# Mutating a minibinder against a 4VR domain protein

The target is a 4-vinyl reductase (4VR) domain-containing protein from Chloroflexota.

Target sequence: MDAARVIEVIRQESVLIDRAGLVSLYGAVLRLAGLGVGGVLYQAGRQAGMQGARLLQERLGLQGEDLVEAARIAFEAAQWGEARWQREDATIRVEVTHSVLAEGLRPQRKPVCHPLAGYIAGFLEVALGRPVRVREIACAAVEGETCQFVTEAEG

Starting binder sequence: SKEQKEELKRLFLKYSKQLGVTGEQIDKHVNAGAKVVDEYGDNLDDEHLKKAGVTDEELINFFSKIFHFVRIVN

A model of the two together, with the target as the first chain:
Amino acid sequence: MDAARVIEVIRQESVLIDRAGLVSLYGAVLRLAGLGVGGVLYQAGRQAGMQGARLLQERLGLQGEDLVEAARIAFEAAQWGEARWQREDATIRVEVTHSVLAEGLRPQRKPVCHPLAGYIAGFLEVALGRPVRVREIACAAVEGETCQFVTEAEG
Amino acid sequence: SKEQKEELKRLFLKYSKQLGVTGEQIDKHVNAGAKVVDEYGDNLDDEHLKKAGVTDEELINFFSKIFHFVRIVN
Repeated sequence: MDAARVIEVIRQESVLIDRAGLVSLYGAVLRLAGLGVGGVLYQAGRQAGMQGARLLQERLGLQGEDLVEAARIAFEAAQWGEARWQREDATIRVEVTHSVLAEGLRPQRKPVCHPLAGYIAGFLEVALGRPVRVREIACAAVEGETCQFVTEAEG
Repeated sequence: SKEQKEELKRLFLKYSKQLGVTGEQIDKHVNAGAKVVDEYGDNLDDEHLKKAGVTDEELINFFSKIFHFVRIVN
């Protein structure tokens, strides 16, 4: 899989927003949405993830785990953070360091990366061909240096 | 919450071209969200958003634009 082709797609298809602007915008959404709309943000992320997966799949002819690795490359090329992923039996674990959202919004009492969890779920649904649910089990906005996401073993 | 609503509208307007949203879309969806918050306070859920006259699908689609193919400049 050719990383340069992934990077080119991101450059062609992405819009540019400054880091501080994005953090301010999402922070404002989070403050208005309060405790009750994390599910909407997850689903917004899920929709974006499905769209992202379909575009990369169409442009690069990738599927399955090759498409997942393309997503990792695209995420870093878009400068959202650094991502690693691995399959652990029936689950996929995603670890993100230097997440723009987590670093920009700390400190928080609860995980805030709702749309990233959703994005991963939507992307994996397209890549794997089945519904996927994702939970953020550690958030760098709350503590530590990494955000960690796991797929839930569910039919 | 009026101050929060107006700040959110301002931020969306600042980035409206990049995000592909119009002032009308921003007003509609931010006002709907704020109406639900004003009516139910911090005890919101997805059912309350439906009562504000905006479907879950419309809100999901609107907010997805923040995350769809956005690249960050440092």

All structures and outcomes here are a model's predictions, plausible but untested by experiment.

## V70M+N74T

V70M+N74T is predicted to weaken binding relative to the start, which remains the running best. In the binder's terminal strand, V70 rests against target I17 and W80. Methionine keeps the backbone hydrogen bond to W80 but no longer packs against it, while threonine at the binder's tip loses the hydrogen bond to target Q79. Either loss could be responsible.

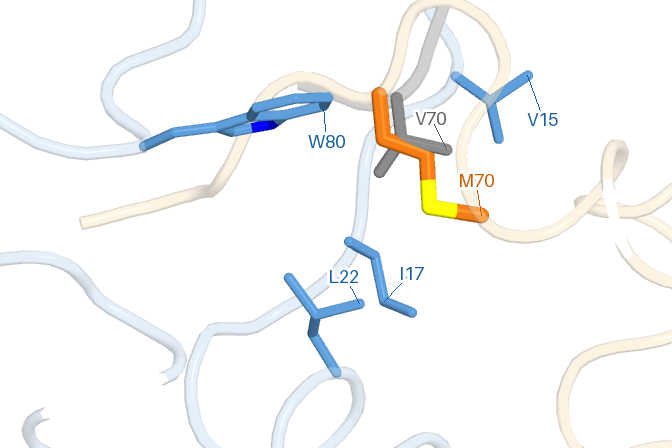
V70M near target V15, I17, L22 and W80, with the old side chain gray, the new one orange and target residues blue. Dashes in these pictures mark polar contacts in a single prediction; the discussion ignores those that don't recur across predictions.

## D38S+F69P

D38S+F69P is predicted to be strongly deleterious, and the model cannot place the mutant reliably. Binder D38, in helix 2, has no lasting target contact, but loop residue F69 touches target E13, G52 and L55 and hydrogen-bonds to the backbone of V15. Proline lacks an amide hydrogen and constrains the backbone, making it the likelier culprit.

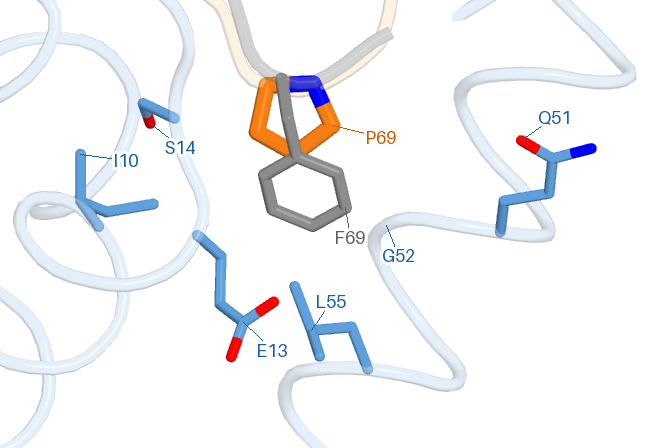
F69P beside target E13, G52 and L55.

## D46F

By the score, D46F is far inferior to the running best. Binder D46, in helix 3, only grazes target V40, yet replacing it leaves no dependable model of the complex. That slight contact does not explain so large an effect.

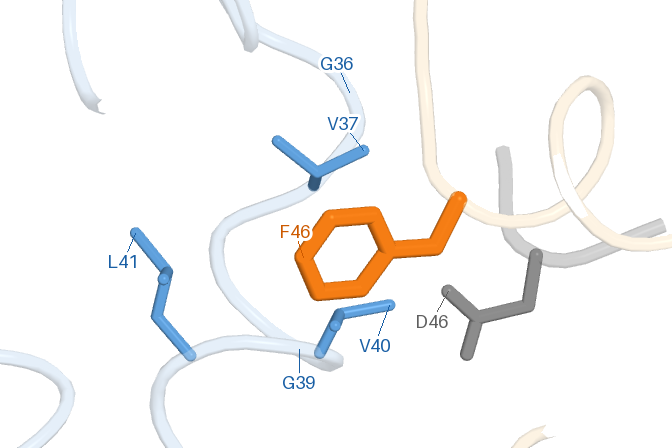
D46F, overlaid on the earlier design's pose, near target G36, V37, G39 and V40.

## F69T

The F69T mutant is less likely to bind, by the model. Threonine preserves the backbone hydrogen bond with target V15 but gives up the ring's contacts with target E13, G52 and L55. That lost packing may account for the decline, at least in this version of the binder.

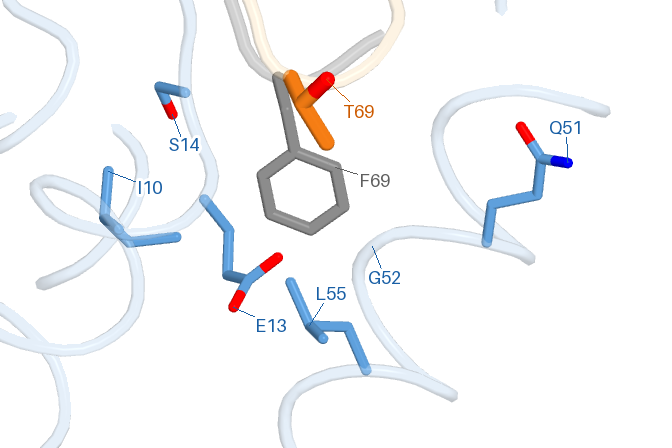
F69T next to target E13, Q51, G52 and L55.

## D46Y

D46Y is predicted to be severely damaging, with no reliable placement on the target. Tyrosine's hydroxyl does not make an aromatic ring acceptable here, which suggests that this binder position near target V40 needs aspartate's small size, its charge, or both.

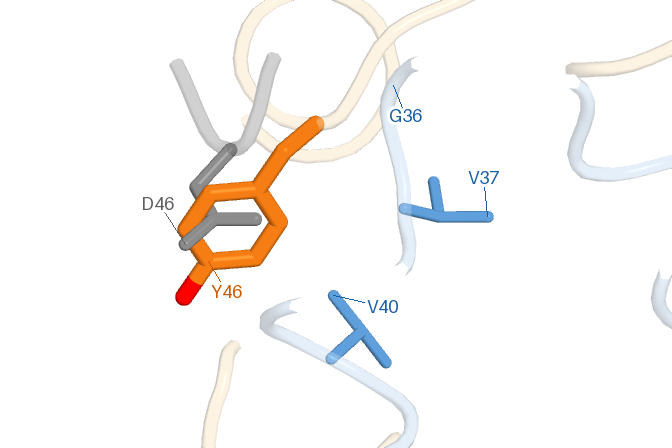
D46Y, superimposed on the earlier design's pose, near target G36, V37 and V40.

## Y15A+L19Y

Y15A+L19Y is predicted to weaken binding greatly, and the mutant's position on the target becomes uncertain. In binder helix 1, Y15 covers target I17 and G21 and hydrogen-bonds to D18, while binder L19 also leans on I17. Alanine removes both ring and hydroxyl, and a tyrosine one turn along probably cannot stand in for them. It may also crowd its own site.

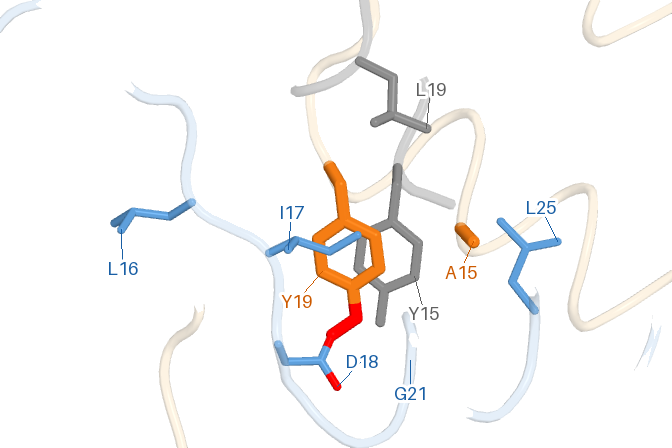
Y15A+L19Y facing target I17, D18, G21 and L25.

## K5A+H68E

K5A+H68E is predicted to be beneficial and becomes the running best. Binder K5, in helix 1, has no persistent partner on the target, and alanine only brushes target L32. In the loop before the binder's strand, glutamate gives up histidine's hydrogen bond to target Q51 but lies against both Q51 and A48. Binder N74 also gains a hydrogen bond to target R19. Neither mutation is tested alone, so the credit cannot be divided.

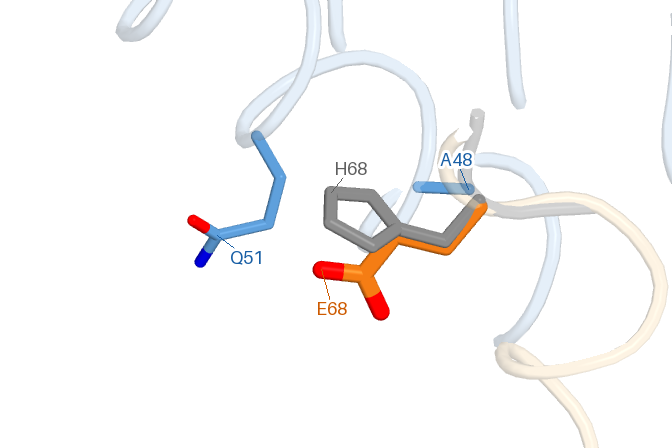
H68E beside target A48 and Q51.

## G23K+F63L

G23K+F63L is superior by the score, and both mutations are carried forward. Binder position 23, in helix 2, makes no stable target contact with either residue. In helix 4, F63 presses on target V29, whereas leucine sits loosely by target V40, L41 and A44. Contacts shift elsewhere too, with binder Q18 reaching target I17. The smaller leucine may let the helices settle differently, or lysine may support helix 2 better than flexible glycine does.

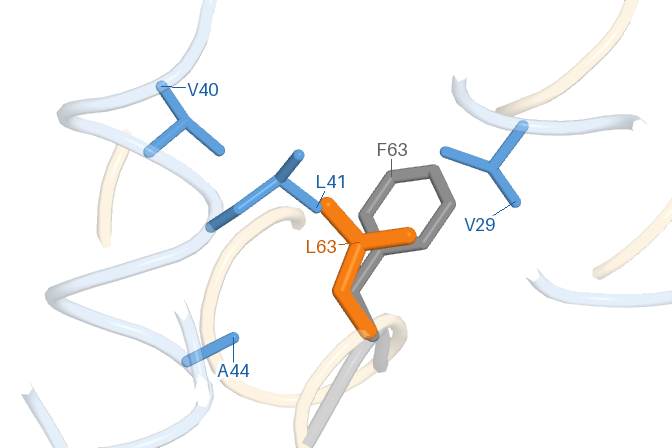
F63L among target V29, V40, L41 and A44.

## L8E+D46E

The model makes L8E+D46E far less likely to bind and finds no trustworthy arrangement for it. Binder L8, in helix 1, lies on target A28, V29 and L32, a nonpolar patch poorly suited to a charge. In the running best, binder D46 now fits against target V37, G39 and V40 and hydrogen-bonds to the backbone of G36, G39 and V40. Glutamate keeps the charge, but its extra length could spoil that geometry. Either mutation might be enough.

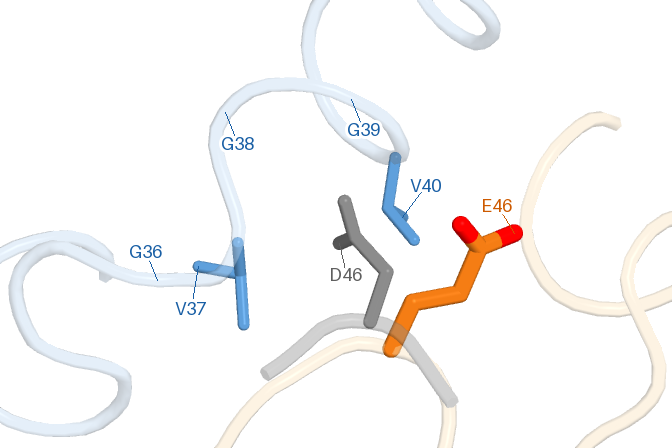
D46E, laid over the earlier design's pose, near target G36, V37, G39 and V40.

## L63G

L63G is predicted to be highly deleterious. Of leucine's light contacts with target V40, L41 and A44, glycine retains only a trace of the last, and binder V37, L44 and D46 lose packing as well. Glycine probably destabilizes helix 4 or leaves a cavity, so a residue at the fringe of the interface can still matter to its shape.

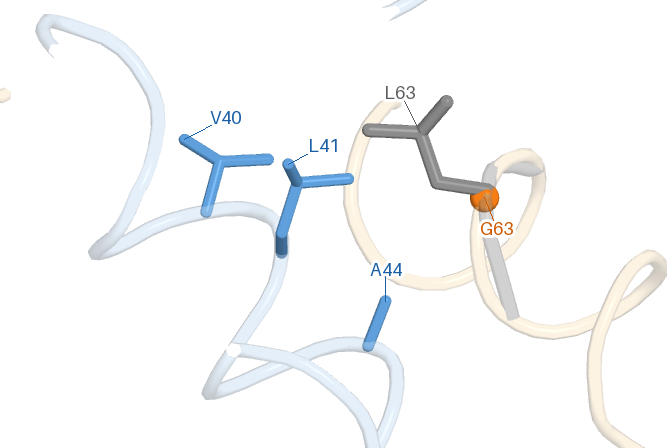
L63G near target V40, L41 and A44.

## Q4E+R71F

Q4E+R71F is predicted to be neutral and is not kept. Binder position 4, in helix 1, touches target L32 either way. In the strand, phenylalanine removes a positive charge close to target R11, exchanges contact with target S14 for I10 and A77, and keeps the backbone hydrogen bonds with target V15 and I17. That backbone pairing may matter more here than the side chain.

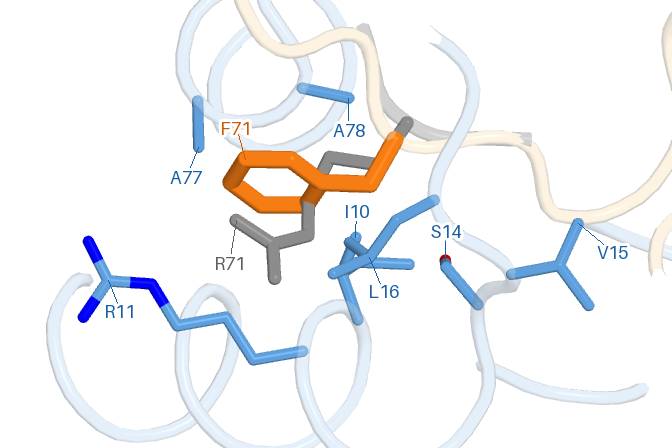
R71F among target I10, R11, L16, A77 and A78.

## L59I+F69L

By the score, L59I+F69L is about level with the running best, which stays unchanged. In binder helix 4, isoleucine makes looser contact with target V40 than leucine does. At position 69, leucine loses target Q51 and G52 but retains L55 and the backbone bond with V15, so a smaller hydrophobic residue appears adequate.

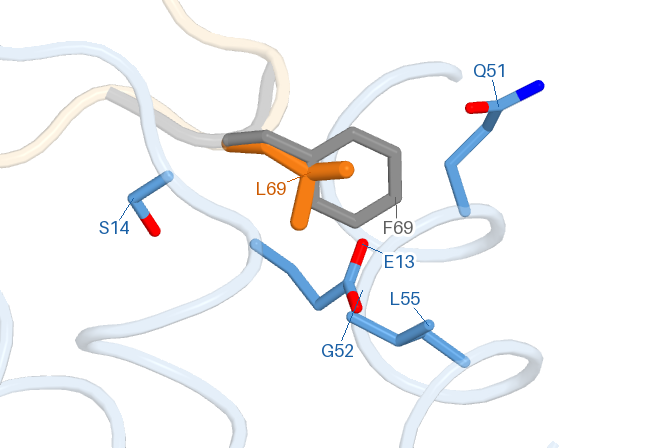
F69L beside target Q51, G52 and L55.

## E68D

E68D is predicted to be tolerated, without a gain that would carry it forward. The shorter aspartate keeps the binder loop's negative charge but scarcely reaches target A48 and Q51. Glutamate's closer packing on those residues therefore seems dispensable.

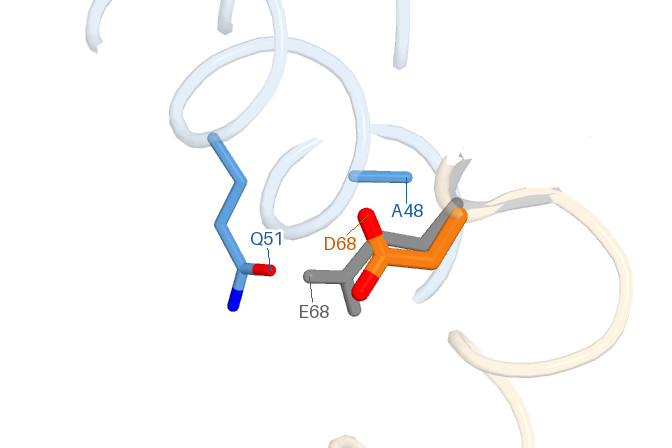
E68D next to target A48 and Q51.

## L8F+E68K

L8F+E68K is predicted to weaken binding sharply. Phenylalanine keeps target V29 and L32 but loses A28, and further along binder helix 1, L19 moves from target I17 to L25, as though the ring displaces the helix. Lysine still touches target A48 and Q51 and adds a hydrogen bond to Q51, but it reverses the charge. The two effects cannot be separated.

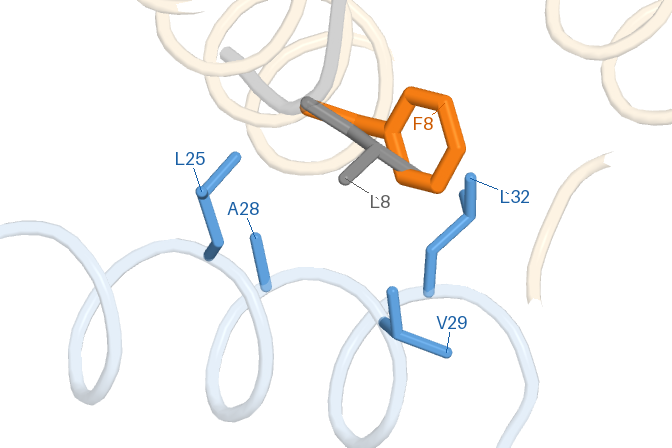
L8F facing target L25, A28, V29 and L32.

## I66L

The I66L mutant is about as likely to bind as the running best, by the model, and is set aside. Both isomers rest on target L25 from binder helix 4, and contacts gained elsewhere come with others lost. The branching of this side chain seems to matter little.

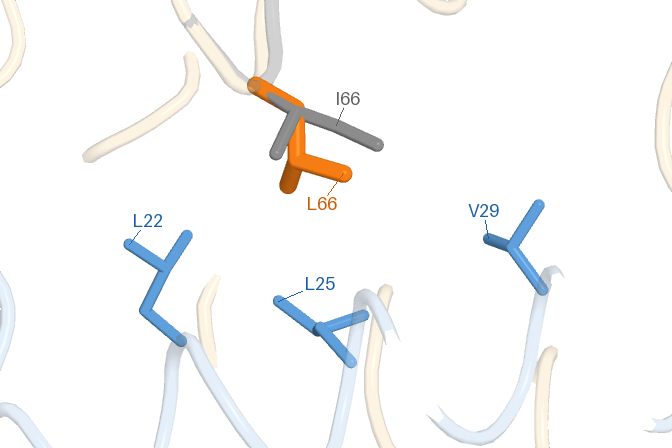
I66L near target L22, L25 and V29.

## L19W+D45T

L19W+D45T is far inferior by the score. Tryptophan keeps leucine's contact with target I17 and adds L25. In the loop before binder helix 3, threonine loses aspartate's faint contacts with target G36 and V37, and its neighbors L44 and D46 both lose packing on target V37. A disturbed loop or an oversized ring could be to blame.

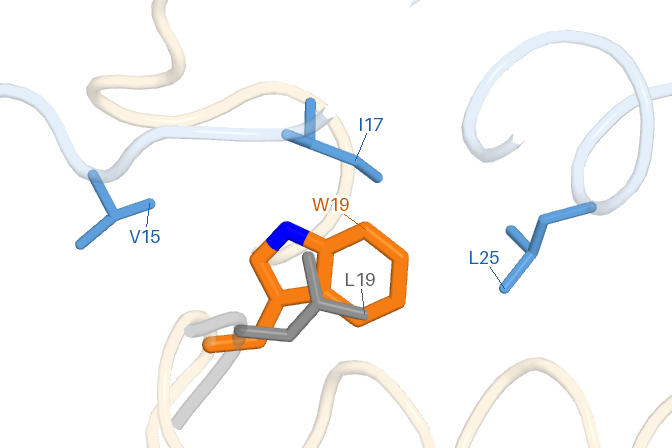
L19W beside target V15, I17 and L25.

## G33I

G33I is predicted to strengthen binding and joins the running best. Glycine in binder helix 2 makes no sustained target contact, whereas isoleucine covers target L32 and A33. Nearby contacts rearrange, with binder A5 settling onto target L32 and binder V37 moving to target A33. The gain plausibly comes from burying more of this nonpolar surface, perhaps helped by a stiffer helix.

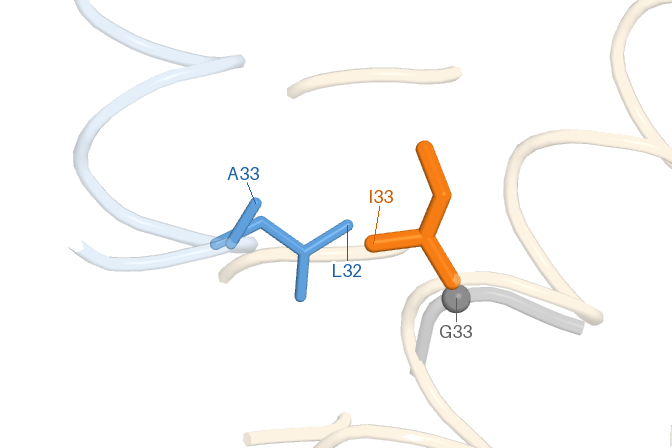
G33I next to target L32 and A33.

## F69N

F69N is predicted to be neutral, so phenylalanine stays. Asparagine keeps the backbone hydrogen bond with target V15 while losing the packing on target Q51, G52 and L55. The contacts do not explain why this is tolerated when F69T is not, though the two are tested in different versions of the binder.

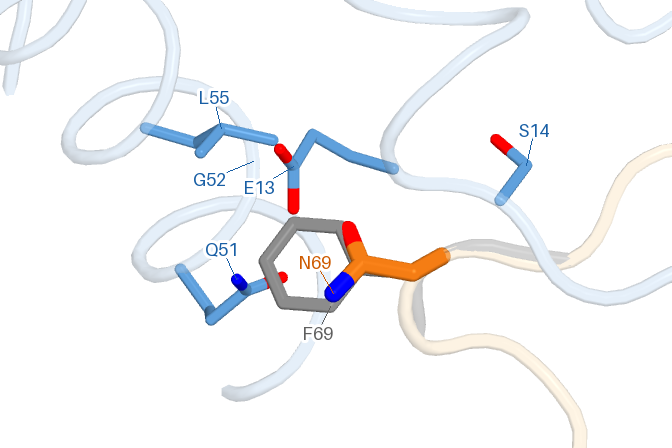
F69N near target Q51, G52 and L55.

## The resulting design

The overall best design carries K5A+G23K+G33I+F63L+H68E. It is far superior to the start by the score, and its interface is predicted with confidence.

Final binder sequence: SKEQAEELKRLFLKYSKQLGVTKEQIDKHVNAIAKVVDEYGDNLDDEHLKKAGVTDEELINFLSKIFEFVRIVN

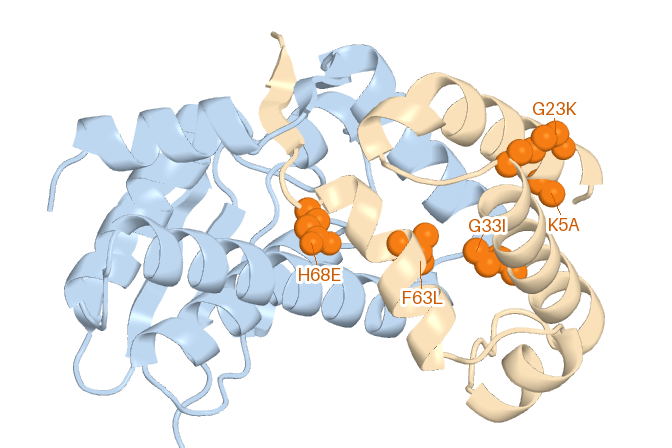
The whole final complex, with the target pale blue, the binder pale orange and side chains that differ from the start as orange spheres.

## What this target wants from a binder

The predictions favor a terminal segment whose backbone, from binder F69 to V73, pairs with target V15, I17, R19 and A78. Binder F67, V70 and I72 supply hydrophobic side chains around target W80. Positions 69 and 71 accept some variety in the later designs, with their backbone bonds intact, and position 68 takes either acidic residue.

Along the target's helices, the predictions favor medium-sized nonpolar side chains: binder L8 on target A28, V29 and L32, binder I33 on target L32 and A33, isoleucine or leucine at 66 on target L25, and leucine at 63. They also favor keeping binder Y15 and L19 over target I17, and the short, acidic D46 beside the target backbone from G36 to V40.

The clearest things to avoid are aromatic rings at binder position 46 and glycine at 63, with threonine at 69 a smaller predicted liability. Proline at 69, charge or extra bulk at 8, large rings at 19, alanine at 15 and lysine at 68 are also suspect, although each is seen only alongside another mutation.